Designing a minibinder against a DUF4279 domain-containing protein

An exposed β-strand edge poses a double chemical problem. Its backbone offers hydrogen bonds to a partner strand, while its side chains, here alternately greasy and acidic for much of its length, call for different neighbours on each face. The DUF4279 domain-containing protein from Eubacteriales presented such an edge, beside a loop and a helix, to a 67-residue minibinder. All structures were modelled, and every verdict on binding came from a computed assessment of the interface rather than an experiment.

Target sequence: MDKTNIKVDFRIVGDNFEPSDITSKLSLTPTSAWKKGDKFTRREKNLEKKYSCWRISTGYEESVDIVLQLNKIINILNDKKAILQDLKKVYSFDYRIDAVINIENGEAPALYIESEIIKFANDIGAELDFDLYILS

Starting binder: RTSSETIEFETEGFPDSLDDDRYDDRINRYFRITINEAIKRVPDVRRLRFTIKFVGNGAKISVRVER

Folding the sequences together gives this model.
Amino acid sequence: MDKTNIKVDFRIVGDNFEPSDITSKLSLTPTSAWKKGDKFTRREKNLEKKYSCWRISTGYEESVDIVLQLNKIINILNDKKAILQDLKKVYSFDYRIDAVINIENGEAPALYIESEIIKFANDIGAELDFDLYILS
Amino acid sequence: RTSSETIEFETEGFPDSLDDDRYDDRINRYFRITINEAIKRVPDVRRLRFTIKFVGNGAKISVRVER
Repeated sequence: MDKTNIKVDFRIVGDNFEPSDITSKLSLTPTSAWKKGDKFTRREKNLEKKYSCWRISTGYEESVDIVLQLNKIINILNDKKAILQDLKKVYSFDYRIDAVINIENGEAPALYIESEIIKFANDIGAELDFDLYILS
Repeated sequence: RTSSETIEFETEGFPDSLDDDRYDDRINRYFRITINEAIKRVPDVRRLRFTIKFVGNGAKISVRVER
């Protein structure tokens, strides 16, 4: 149904790394992962992944507050902070926390970022990204 | 016709301590003010993207807008 909805992802993105190494080191199963050079088809075109990615996602959920989805991701990662910090010393990759906010019928969700979310992102050096689509 | 504007801020002093309530107020104030200013500058906004990148003891905040 067409209510305001939010998806939050945590992504590890880099030029070339083995996503299975990340899965093993974090003991977390990703929602999706790929390695640079992996082949896929989109709109009848044969394409290759341009970078490696390891991703966990809430999926799209009806929501009135971005904190709900952000906290789902942070709760999954809460005991992995030290490992994430150590991995960044060894690998040349970036961390991203990406929120996609689809605003339906002018019903914007609460957009206040809780201090725990800001601290977690800062502690692991993750970028926070909020992508707002105004749909109707 | 797609347009993109980047508005950058630098916030100082990310917390050594979670007790600094003023810190999250500053980030959230920039979040709200930047979104509101972007909407004012670019009528008929269809997409707005707000990014926070932590740099040293501060942050780089950027906003991109599309029609």

Binder residues 46 to 54 formed a strand that paired with target L128, F130, L132 and I134. A binder helix lay against the target's L111 to I118 stretch. Each candidate was made from, and compared with, the parent sequence, meaning the best design up to that point.

R49H left predicted binding about the same, and the parent sequence stayed. In the binder strand, arginine had formed a salt bridge with target D129 but sat close to the like charge of target R96. Histidine hydrogen-bonded to D129 without that repulsion, so loss and relief may have balanced.

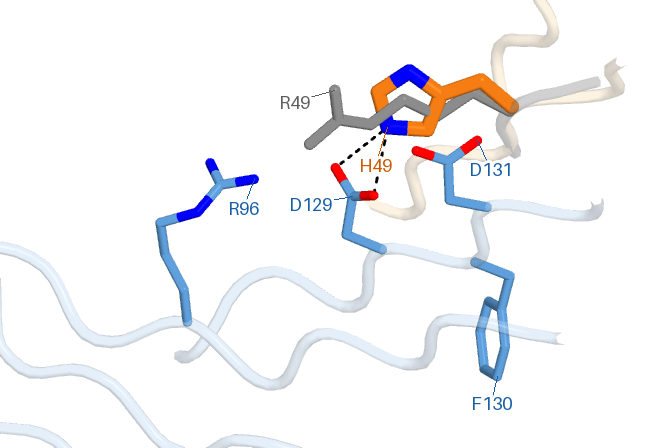
R49H near target R96, D129 and D131, with the old side chain gray, the new one orange and target residues blue. The close-ups each come from a single predicted structure, whose polar contacts are dashed; the description keeps to bonds found in a majority of the models.

R47K gave a poorer predicted binder and was dropped. Lysine kept this strand position's hydrogen bond and packing with target Y133 but lost the salt bridge to target D131, which binder R49 took up instead. With the acid still paired, the contacts did not clearly explain the decline.

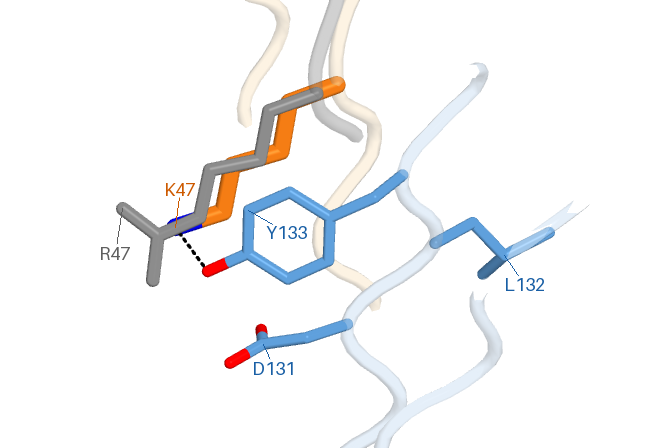
R47K beside target D131, L132 and Y133.

With L48F, the candidate was a better predicted binder and became the parent sequence. Leucine had joined target L132 through the backbone alone. Phenylalanine kept that pairing and also packed against L132, probably burying more of the strand's hydrophobic face.

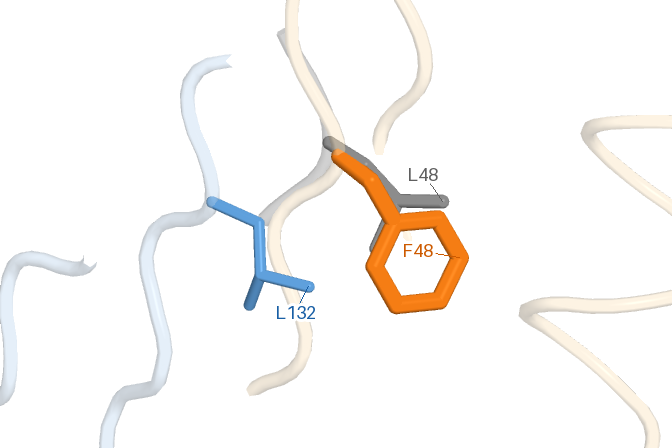
L48F beside target L132.

R49K and F50H together made a far poorer predicted binder, which was discarded. Lysine preserved the salt bridge to target D129 but stopped packing on D131. Histidine preserved the strand pairing with target F130 but lost the packing against it, and binder V45 left target I134. A polar ring on the greasy face was the likelier cause, though neither mutation was tested alone.

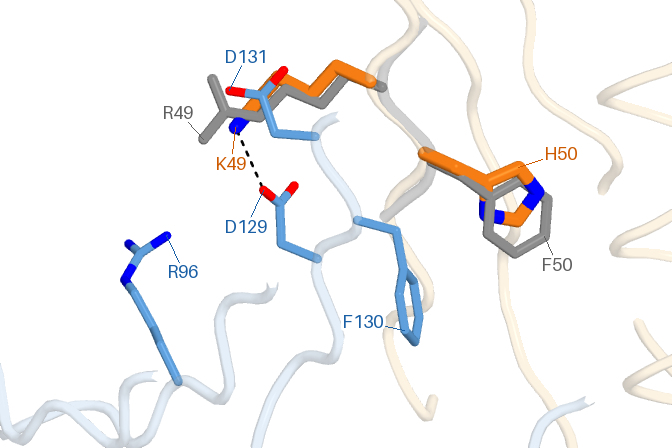
R49K and F50H near target R96, D129, F130 and D131.

The combination of Y23F, F48I and T51V was a better predicted binder, and all three passed into the parent sequence. In the helix, F23 only grazed target I118, where tyrosine had packed. In the strand, I48 gave up packing on target L132, which binder I35 now covered, and V51 replaced a hydrogen bond to target D129 with packing. Isoleucine and valine favor β-strands, which may have helped, but the credit could not be divided.

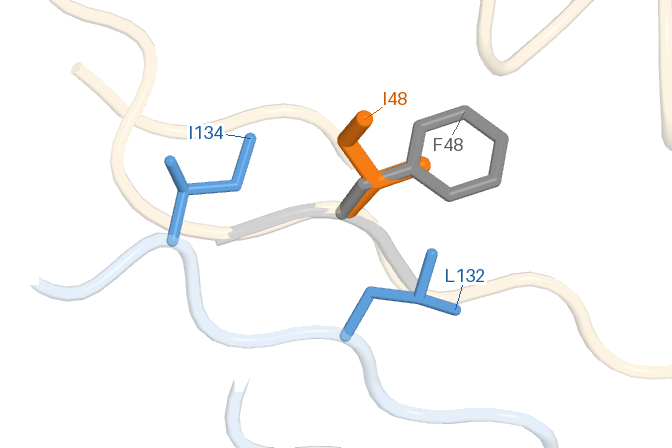
F48I beside target L132 and I134.

S3R, I39M and R47E produced a comparable predicted binder and were not kept. Loop position 3 had no lasting target contact with either side chain. Helix residue M39 packed on target I134 as binder V45 withdrew from it. E47 still lay against target Y133, but lost its hydrogen bond there and faced D131 with a like charge, at surprisingly little apparent cost.

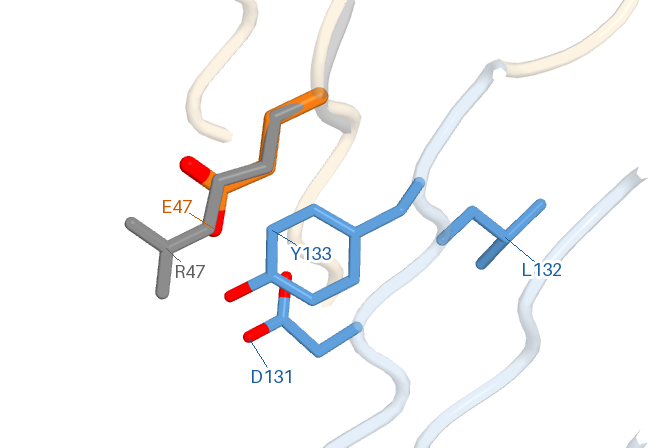
R47E near target D131, L132 and Y133.

I39M and R47E without the loop mutation were likewise neutral in the prediction, leaving the parent sequence in place. Methionine again replaced V45 on target I134, and glutamate this time hydrogen-bonded to target Y133. The salt bridge from position 47 to D131 appeared dispensable, unless methionine was masking its loss.

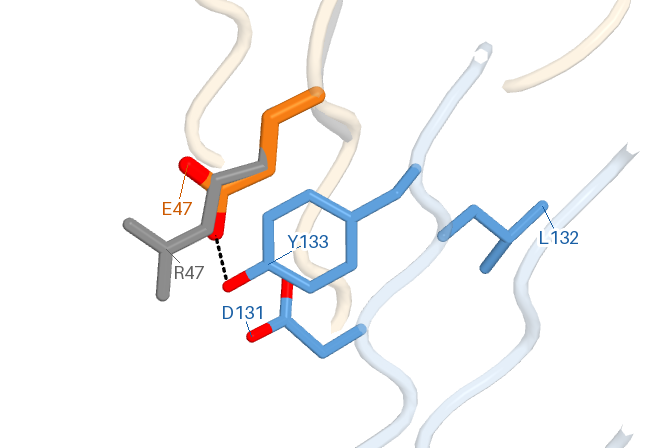
R47E with target D131, L132 and Y133.

I39M alone made neither a better nor a poorer predicted binder and was set aside. Methionine reached target I134, which isoleucine had hardly brushed, but V45 again lost its hold there. One hydrophobic contact seemed simply to replace another, leaving little gain to mask anything.

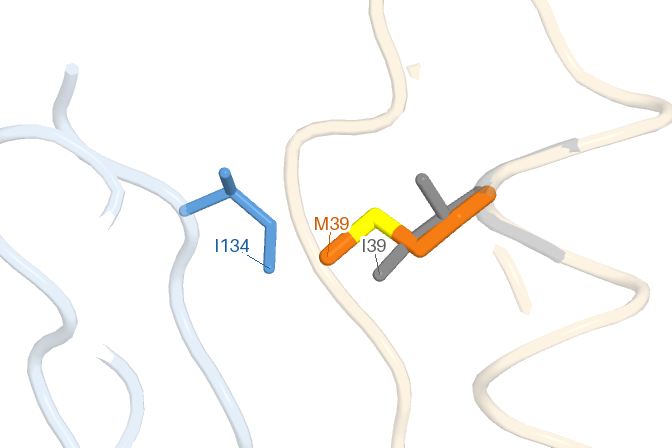
I39M beside target I134.

A candidate carrying I27M, N28L and R47V was a far poorer predicted binder and went no further. In the helix, M27 loosened the packing on target I118. L28 still touched target Y112 but lost both the packing on I113 and the hydrogen bond to its backbone, which a leucine side chain cannot make. V47 retained only packing on Y133. Since position 47 had tolerated losing its salt bridge, suspicion fell mainly on the helix mutations.

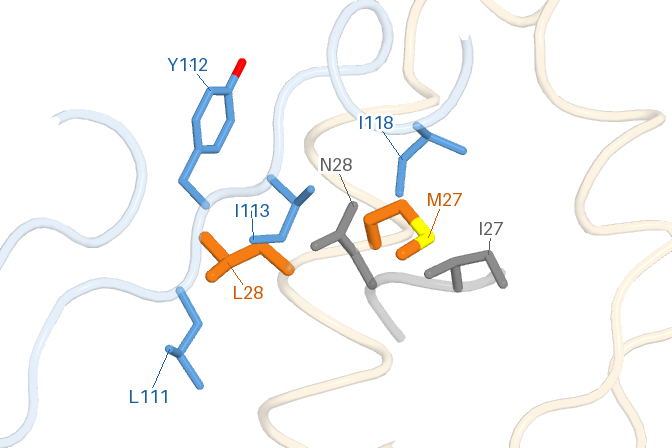
N28L and I27M near target Y112, I113 and I118.

D24A with N28S yielded a better predicted binder, which became the parent sequence. Alanine kept the helix packed against target S115 and I118 without placing a charge there. Serine left Y112 but preserved the packing and backbone hydrogen bond with target I113. Elsewhere, binder D21 gained a salt bridge to target K119, and binder F31 reached target I66. The two smaller side chains may together have let the helix settle more snugly.

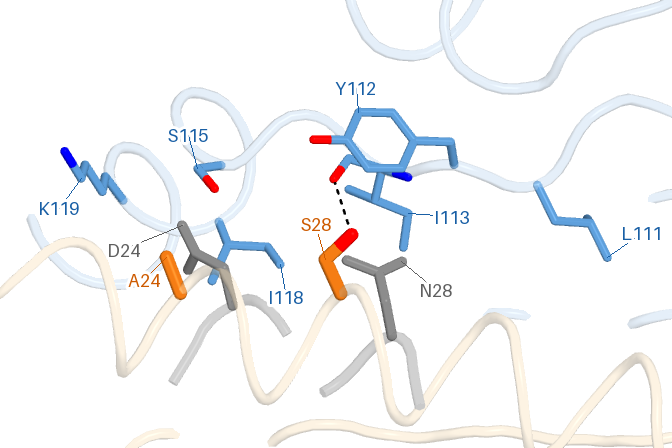
N28S and D24A near target I113, S115, I118 and K119.

D25Q and I48A resulted in a poorer predicted binder and were rejected. Helix position 25 scarcely met target S115 before or after. A48 kept the strand pairing but was too short to pack on target I134, as isoleucine had in this parent sequence. The helix also lost packing on target K119, I113 and I66. Lost hydrophobic bulk at 48 was a plausible cause, although it was not isolated.

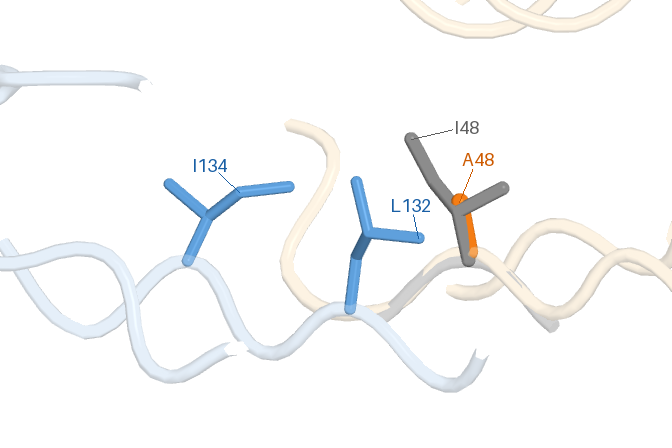
I48A beside target L132 and I134.

Combining A24P, R32K and I52H gave a far poorer predicted binder, so the parent sequence stood. P24 added packing on target K119, but the salt bridge from D21 disappeared, and proline can strain a helix. K32, also helical, lost contact with target Y112. In the strand, H52 gained a hydrogen bond to target N122 while placing a polar ring against L128. Any of these could have outweighed the new contacts.

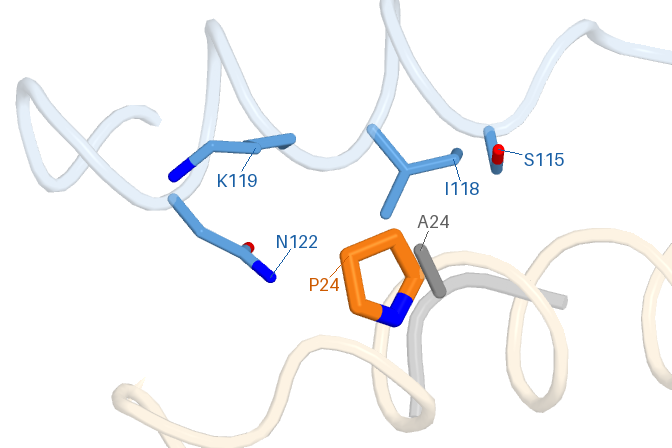
A24P near target S115, I118 and K119.

G13D, F31L and R32N amounted to a similar predicted binder and were not adopted. Loop position 13 stayed clear of the target. In the helix, L31 held target L111 and I113 but no longer reached I66 or F130, while N32 traded packing on Y112 for packing and a backbone hydrogen bond with L111. New packing from binder F23, I39 and F50 may have offset these losses and that of the D21 salt bridge.

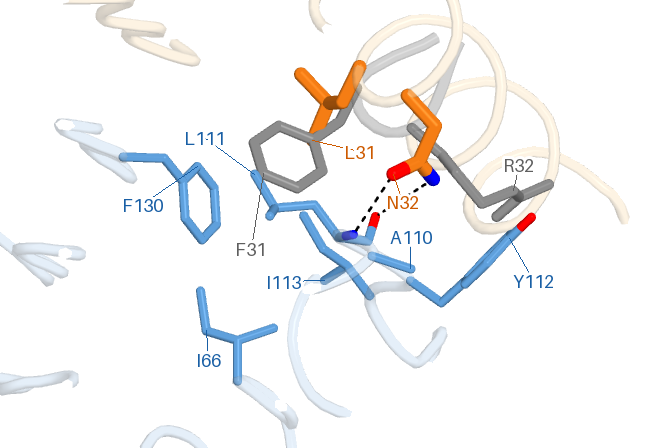
F31L and R32N near target I66, L111, Y112, I113 and F130.

Predicted binding was essentially unchanged by R22D and R47E, and neither was retained. Helix position 22 made no persistent target contact. Glutamate again kept the hydrogen bond and packing with target Y133 while facing D131. Because lysine had fared worse despite keeping the positive charge, charge alone could not explain the preferences at 47.

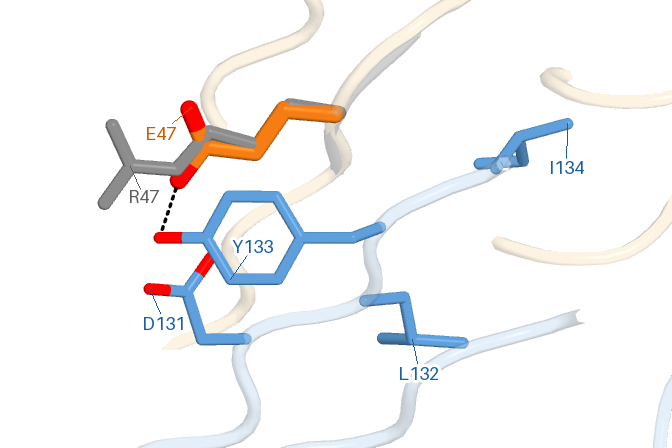
R47E alongside target D131 and Y133.

D21E plus K53R made an equivalent predicted binder, and the parent sequence remained. In the helix, E21 kept the salt bridge to target K119 but lost the packing and approached the like charge of target E116. In the strand, R53 exchanged packing on target E127 for a salt bridge. These effects may have cancelled, or each may have been small.

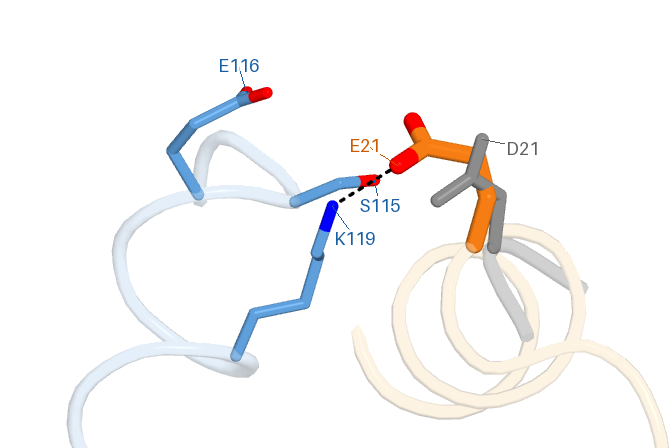
D21E near target S115, E116 and K119.

F23N was about as good a predicted binder as the parent sequence and did not replace it. Phenylalanine had by now only skimmed target N122, and asparagine made no stable contact, suggesting that this helix position contributed little.

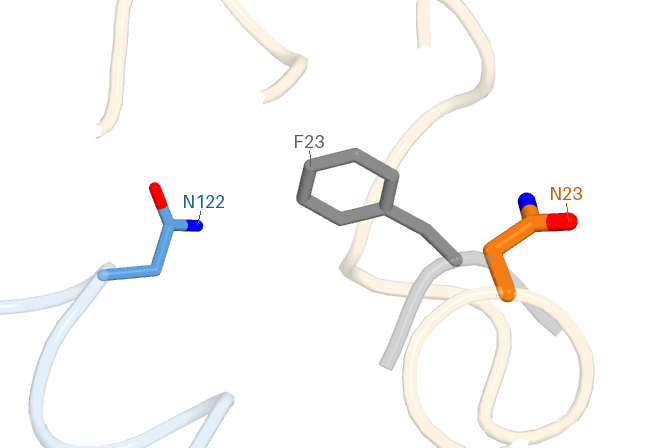
F23N near target N122.

D19S, D21N and R49N also left the prediction level and were not carried forward. Loop residue S19 removed a like charge near target D123. N21 and N49 replaced salt bridges to target K119 and D129 with hydrogen bonds, and N49 also bonded to the F130 backbone while escaping R96. Neutral polar groups seemed adequate here, perhaps helped by the reduced repulsion.

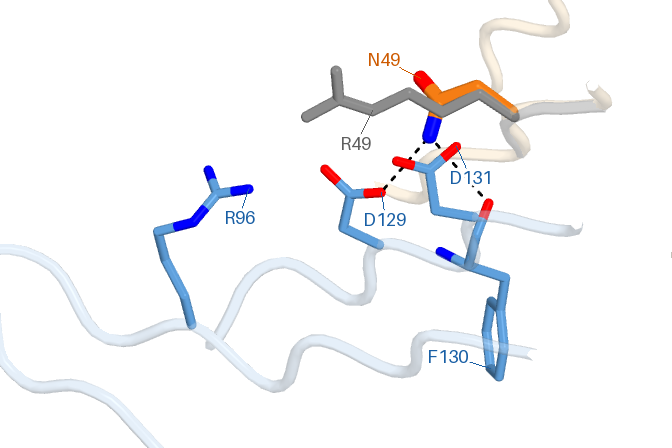
R49N near target R96, D129, F130 and D131.

The best design overall was therefore the one that gained D24A and N28S. It differed from the start by Y23F, D24A, N28S, L48I and T51V, and was a far better predicted binder with a confidently modelled interface.

Final binder: RTSSETIEFETEGFPDSLDDDRFADRISRYFRITINEAIKRVPDVRRIRFVIKFVGNGAKISVRVER

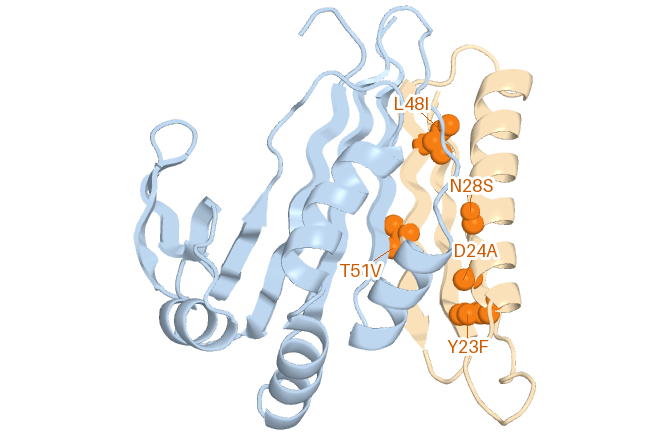
The final complex, with the target pale blue, the binder pale orange and side chains that differ from the start shown as orange spheres.

For this target, the predictions favored a strand paired along L128 to I134, with substantial hydrophobic side chains at binder positions 48, 50 and 52. F54 packed by target I118 and A121 but was never varied. Candidates with alanine at 48 or histidine at 50 or 52 fared worse, though always alongside other mutations. The opposite face was more forgiving: valine was accepted at 51, several polar residues served at 49, and 47 took arginine or glutamate, though lysine was disfavored. Extra salt bridges offered no clear predicted gain.

In the helix, the predictions favored alanine at 24 paired with serine at 28, a small donor for the target I113 backbone. Hydrophobic residues at 27, 31 and 35 covered target I118, I113, L111 and L132. On the evidence of combined mutations, the changes to avoid were proline at 24, loss of the hydrogen bond at 28, and polar groups on the strand's hydrophobic face.